The target is the Xcc1710-like domain-containing protein.

Target sequence: MNMTTNSTIEERTDTKIKFNGAWYEESFLIHDNTIISPWGHPSVDRMSLKDFSFIIDNKCELVLFGTGISQTFPPLSVIIELQKMNIGIEIMDTKSACRTFNVLTSEYRNPTALIVID

Starting minibinder sequence: SFKEYLEEFLNYLKKSIYQLDFKKEFIALLEELIEAVDSGASREELLNVLRNYRKEYGKDSKEFDNVVKELMEIARQ

In silico complex, binder last:
Amino acid sequence: MNMTTNSTIEERTDTKIKFNGAWYEESFLIHDNTIISPWGHPSVDRMSLKDFSFIIDNKCELVLFGTGISQTFPPLSVIIELQKMNIGIEIMDTKSACRTFNVLTSEYRNPTALIVID
Amino acid sequence: SFKEYLEEFLNYLKKSIYQLDFKKEFIALLEELIEAVDSGASREELLNVLRNYRKEYGKDSKEFDNVVKELMEIARQ
Repeated sequence: MNMTTNSTIEERTDTKIKFNGAWYEESFLIHDNTIISPWGHPSVDRMSLKDFSFIIDNKCELVLFGTGISQTFPPLSVIIELQKMNIGIEIMDTKSACRTFNVLTSEYRNPTALIVID
Repeated sequence: SFKEYLEEFLNYLKKSIYQLDFKKEFIALLEELIEAVDSGASREELLNVLRNYRKEYGKDSKEFDNVVKELMEIARQ
């Protein structure tokens, strides 16, 4: 009954995040314990559904969205449309998202993370 | 519809585990607007609710101010 331990976010600064022994300085995604970097996007308040295409195309059900140093909502229409697609997105500042990602990973929930580094 | 936008965002806020600044004020605003819609409030009455919340909280939270402005834009349509 041995389970493979999921990877966790190990350290962070305001400008860098360490995941699986490597530092990332640009926004990224974590999906199925794999980093997808860089993640190109406009400022959070100007995002559209196209900026979320990965989680839409992969039908991600549990998503953590870290919006940078402070919590910032994308346009409400984006939140509403993702919710209609049954994408459970949690929006918070990036520091909070990293902590929550590690908690959910420790619970074997397999969250997808969208992490803004600003 | 405007009411559907309010209900979806209220649902998002109530389901979220994140303790966002001004969360109670966001919820109070949305609940007041939904009640007003259910009571037959005019567009101008809805905009007045939004203006009052913006006046009370908008200077203390940029995020609150931005959400209220977006809701006002939607309500005008």

All structures and binding outcomes described here are computed predictions, and none comes from an experiment.

The first step makes Y18I in a loop of the binder. After this mutation, the predicted affinity for the target is lower. Y18 rests against the target's M92 and hydrogen bonds to its D93. Isoleucine touches M92 and the nearby E90 but has no polar group to offer D93, which may explain the loss. The starting design stays.

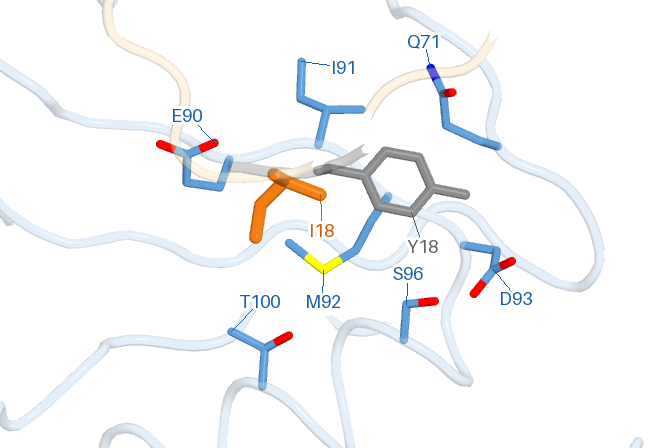
Y18I near the target's E90, M92 and D93, with the old side chain in gray, the new one in orange and target residues in blue. Each close-up shows one of several predicted models, with close polar atoms joined by dashes; the text follows the consensus of the predictions, so the two can differ.

Next is Y5I in the binder's first helix: likely a better binder than the starting design. Both side chains lie against I80 on a target helix, and a salt bridge appears between the binder's E4 and the target's K84. The more compact isoleucine may let the two helices fit together more closely. Y5I is carried forward.

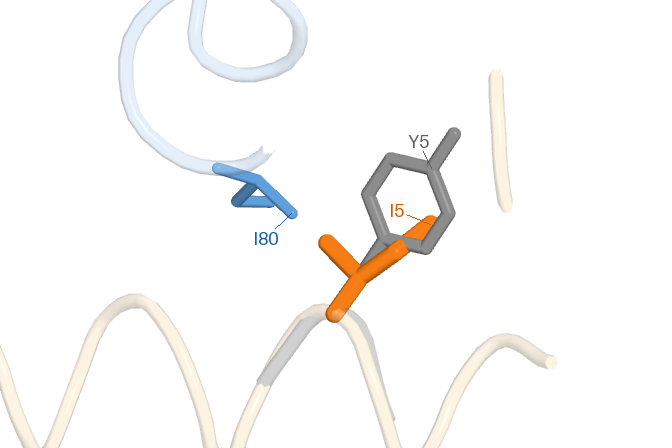
Y5I beside the target's I80.

According to the prediction, the D21N variant binds the target worse than the best design so far. D21, in a binder loop, has no lasting contact with the target, and asparagine only grazes the target's Q71. The cost may be indirect, since the binder's Y18 loses its hydrogen bond to the target's D93 and the binder's Y12 leaves the target's F73. D21 is retained.

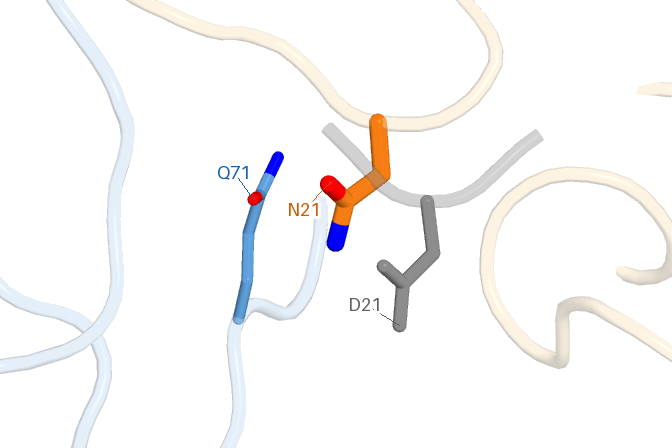
D21N with the target's Q71.

For the variant combining E8L in the first helix with Y18L in the loop, the computed affinity declines. L8 meets the target's I80 and K84 but gives up the hydrogen bonds that E8 makes to its Q83. L18 sits against the target's E90 and M92 without bonding to D93. Trading hydrogen bonds for nonpolar contact seems unhelpful here, though the effects of the two mutations cannot be separated. Neither is kept.

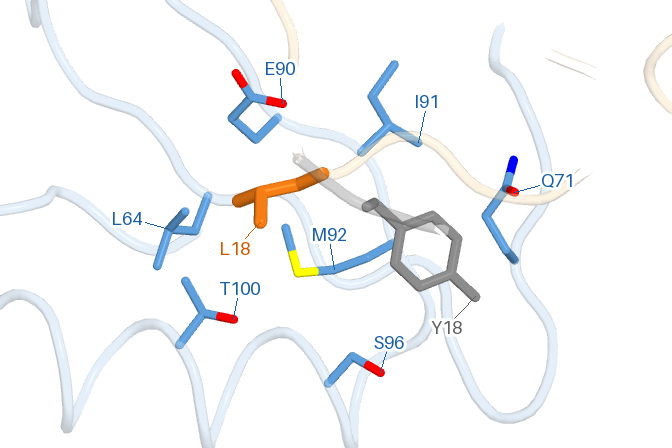
Y18L among the target's Q71, E90, I91 and M92.

After Y18F, the modelled affinity is lower. This mutation removes only the hydroxyl group, so it is a useful test of what tyrosine contributes. The ring still lies on the target's M92, but the hydrogen bond to D93 disappears, along with the Q71 contact and a backbone hydrogen bond to E90. The hydroxyl probably helps position the binder's loop, and Y18 stays.

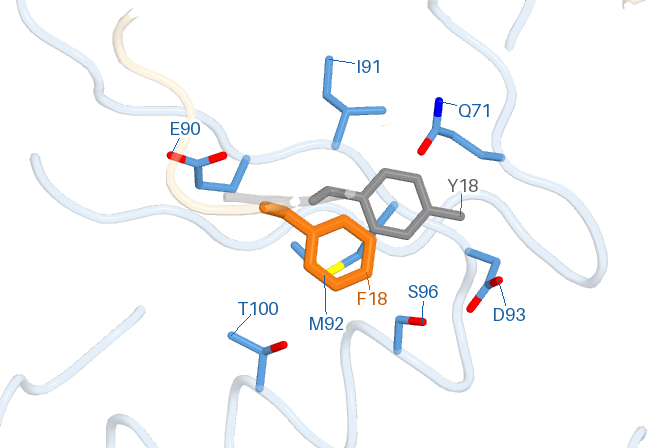
Y18F with the target's Q71, E90, M92 and D93.

The next step is N66R in the binder's fourth helix: likely a better binder than the best design so far. N66 makes no stable contact, whereas arginine reaches the target's D45 and hydrogen bonds to the backbone of its F73. A long, positively charged hydrogen bond donor plausibly suits these loops, which offer an acidic side chain and accessible backbone. N66R joins Y5I in the design.

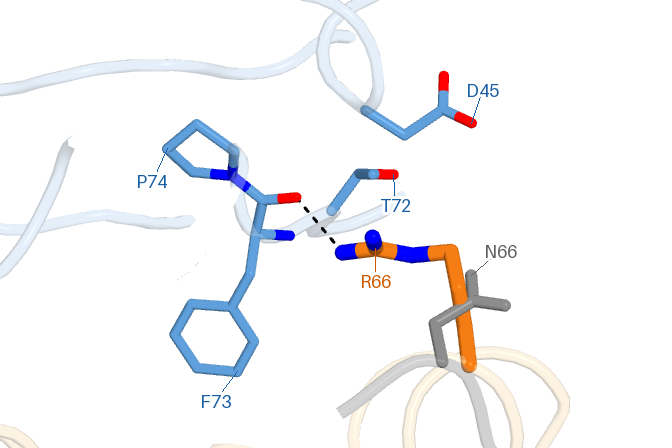
N66R near the target's D45, T72, F73 and P74.

According to the prediction, the L20I variant binds far worse than the best design so far. In the binder's loop, L20 touches both Q71 and F73 of the target, while isoleucine keeps only F73. The binder's neighbouring I17 and Y18 also lose their hydrogen bonds to the target's E90 and D93. Isoleucine branches closer to the backbone than leucine does, so even this conservative swap may distort the loop. It is discarded.

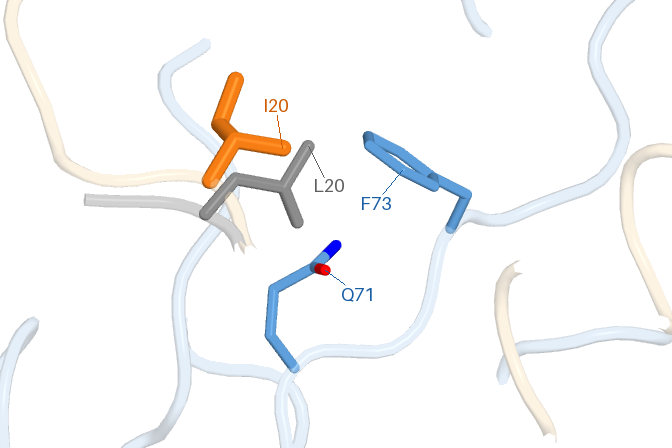
L20I beside the target's Q71 and F73.

For the variant with I5D and F9M, both in the first helix, the predicted affinity falls sharply. D5 forms a salt bridge with the target's K84, but also places a charge against its nonpolar I80. M9 keeps the target's F73 and exchanges L76 for I79, while the binder's E8 loses its hydrogen bonds to the target's Q83. Either mutation could be responsible, and a new salt bridge evidently does not guarantee a gain. Both are dropped.

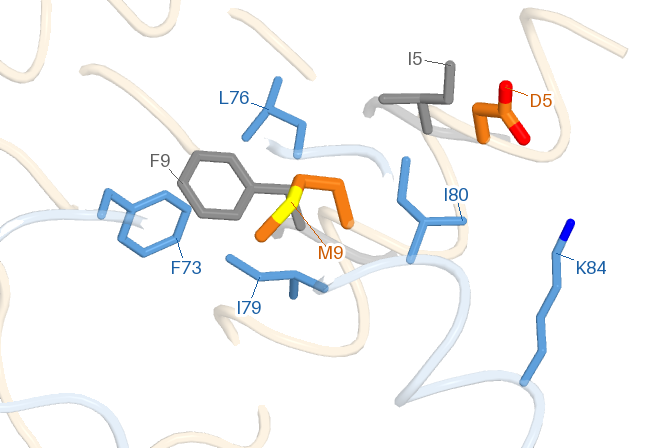
F9M and I5D with the target's F73, L76, I79, I80 and K84.

After K15Y in the first helix and R66Q in the fourth, the expected affinity is much lower. Position 15 only brushes the target's E90 with either side chain. Q66 hydrogen bonds to the target backbone at F73 and P74 but no longer reaches D45. Elsewhere, the binder's Y12 loses its hold on the target's F73 and I91 and settles against I89. The losses at either site may matter, and the pair is rejected.

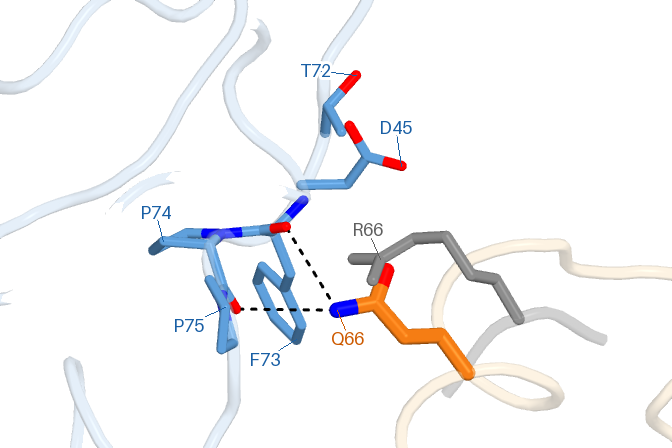
R66Q near the target's D45, F73 and P74.

D21N then returns, in a binder that now carries R66: likely a much poorer binder than the best design so far. Asparagine again makes only a glancing contact with the target's Q71. As before, the binder's Y12 parts from the target's F73 and its Y18 from the target's D93. The repetition suggests that D21 supports the loop's shape without itself holding the target, and it remains in place.

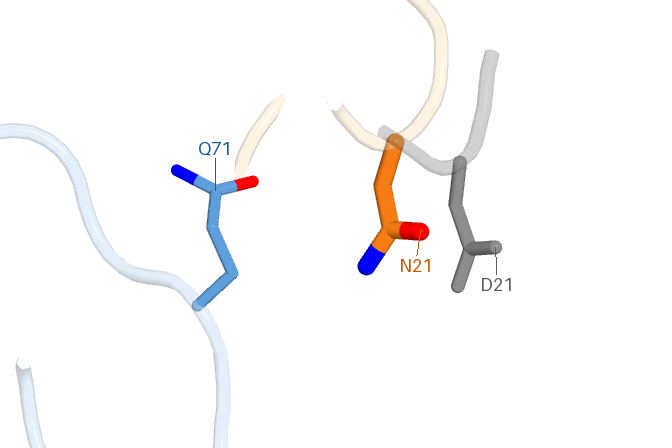
D21N next to the target's Q71.

According to the prediction, the L20D variant binds much more weakly than the best design so far. Aspartate loses leucine's contact with the target's F73 and scarcely reaches Q71, and the binder's Y12 shifts from the target's F73 and I91 toward I89. A short, charged side chain is probably a poor partner for an aromatic ring. Together with L20I, this suggests that both shape and nonpolar character matter here. L20 stays.

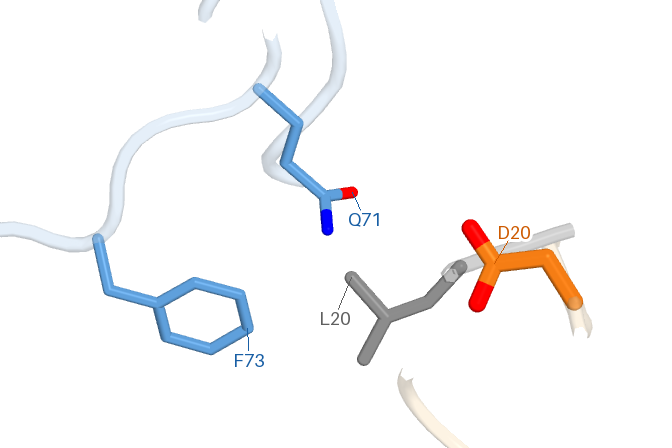
L20D with the target's Q71 and F73.

For the variant pairing K24S in the second helix with the reversion R66N, the computed affinity declines. Position 24 has no persistent target contact before or after. Asparagine at 66 gives up the target's D45 and the hydrogen bond to the F73 backbone. That mirrors the earlier gain from N66R and is the likelier cause, although an effect of K24S cannot be excluded. Neither mutation is adopted.

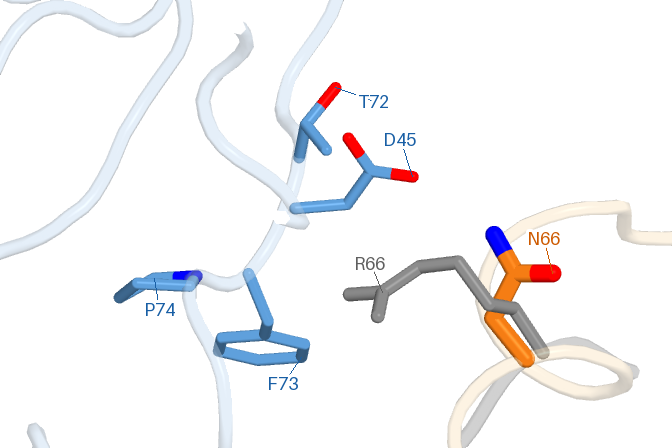
R66N beside the target's D45, T72, F73 and P74.

After I5M, the predicted affinity is about the same. Methionine lies against the target's I80 just as isoleucine does, and no other contacts change. This helix position appears to accept either medium-sized nonpolar side chain. With no clear advantage from methionine, the design keeps I5.

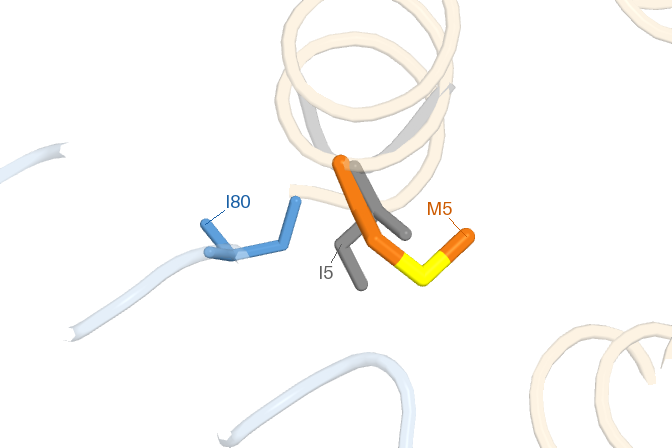
I5M next to the target's I80.

The following step puts E8G in the binder's first helix and I17K in its loop: likely a better binder than the best design so far. G8 loses the glutamate side chain's contacts with the target's I80 and Q83 but keeps the backbone hydrogen bond to Q83. K17 likewise preserves the backbone hydrogen bond to the target's E90. The binder's I5 moves from the target's I80 to L76 and S77, and its F9 gains the target's I79. Glycine may give the helix room to resettle, and lysine may complement the acidic E90, though no salt bridge appears. Neither can be credited alone, and both are carried forward.

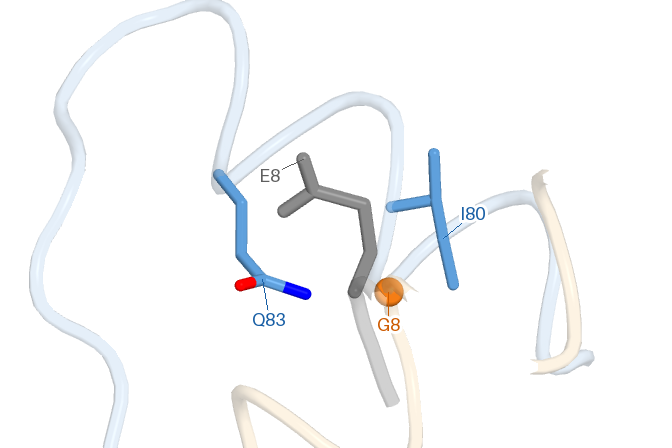
E8G with the target's I80 and Q83.

According to the prediction, the variant with F9I and Y18H binds far worse than the best design so far. I9 keeps the target's L76 and gains I80, but loses F73 and I79. H18 hydrogen bonds to the target's Q71 and the backbone of I91, leaving E90, M92 and D93. The smaller side chains find new partners that apparently cannot replace the old ones, though the share of each mutation is unknown. Both are set aside.

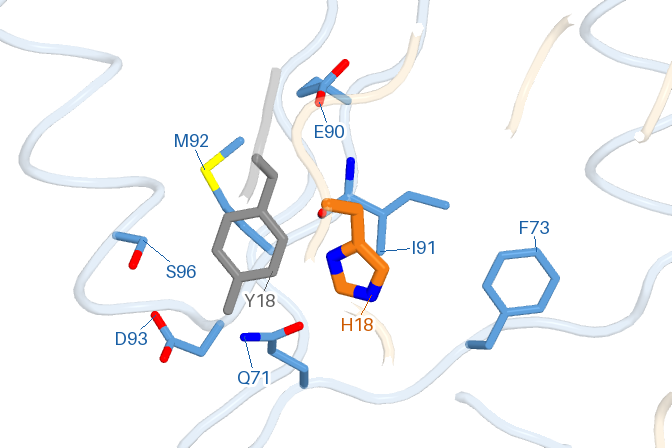
Y18H among the target's Q71, E90, I91, M92 and D93.

For the variant with the reversions G8E and R66N, the modelled affinity drops steeply. E8 recovers its side-chain contacts with the target's I80 and Q83, while the binder's I5 returns to the target's I80 and its F9 loses the target's I79. N66 again lets go of the target's D45 and F73. The drop is larger than when R66N accompanies K24S, which hints that G8 is useful, but the two steps start from different designs and neither isolates it. G8 and R66 remain.

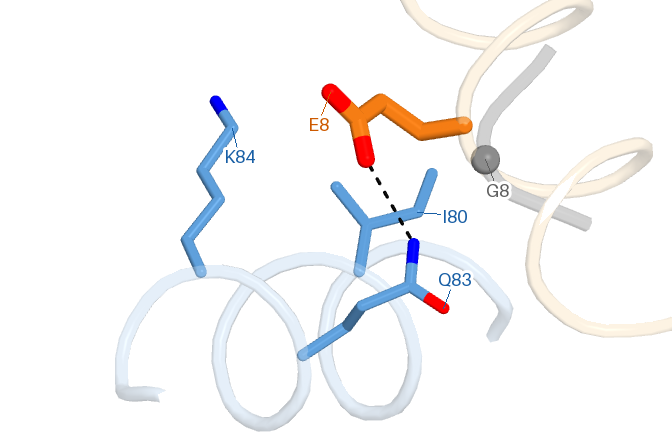
G8E near the target's I80, Q83 and K84.

The best design overall carries Y5I, E8G, I17K and N66R. It is predicted to bind far better than the starting design, and its interface is modelled with confidence.

Final sequence: SFKEILEGFLNYLKKSKYQLDFKKEFIALLEELIEAVDSGASREELLNVLRNYRKEYGKDSKEFDRVVKELMEIARQ

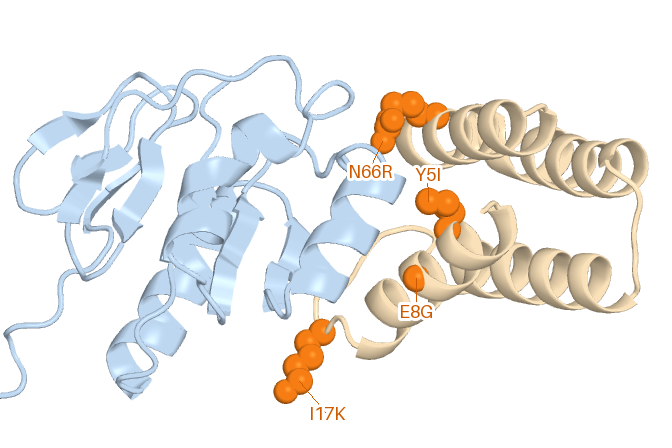
The whole final complex, with the target in pale blue, the binder in pale orange and the side chains that differ from the start as orange spheres.

For this target, the predictions favor a binder that covers the nonpolar surface formed by F73, L76, I79 and I91. The binder's first helix does this with the aromatic F9 and Y12 and a medium-sized nonpolar residue at position 5, helped by F26 and L71 from other helices. Y12 also hydrogen bonds to the backbone of the target's I91. In the binder's loop, the favored residues are tyrosine at 18, whose hydroxyl can reach the target's D93, leucine at 20 against the target's Q71 and F73, and aspartate at 21, probably as structural support.

Around this core, the predictions favor arginine at binder position 66, reaching the target's D45 and F73 backbone. The binder's E63 and E70 add hydrogen bonds to the target backbone, and its S16 and N11 bond to the target's E90 and Q83, though none of these is varied. Glycine at 8 and lysine at 17 are favored as a pair. The changes to avoid are replacing Y18, even with phenylalanine, altering the branching or charge at 20, turning D21 into asparagine and shortening R66. A charge at 5 and a nonaromatic residue at 9 also look unfavorable, although that evidence comes only from paired mutations.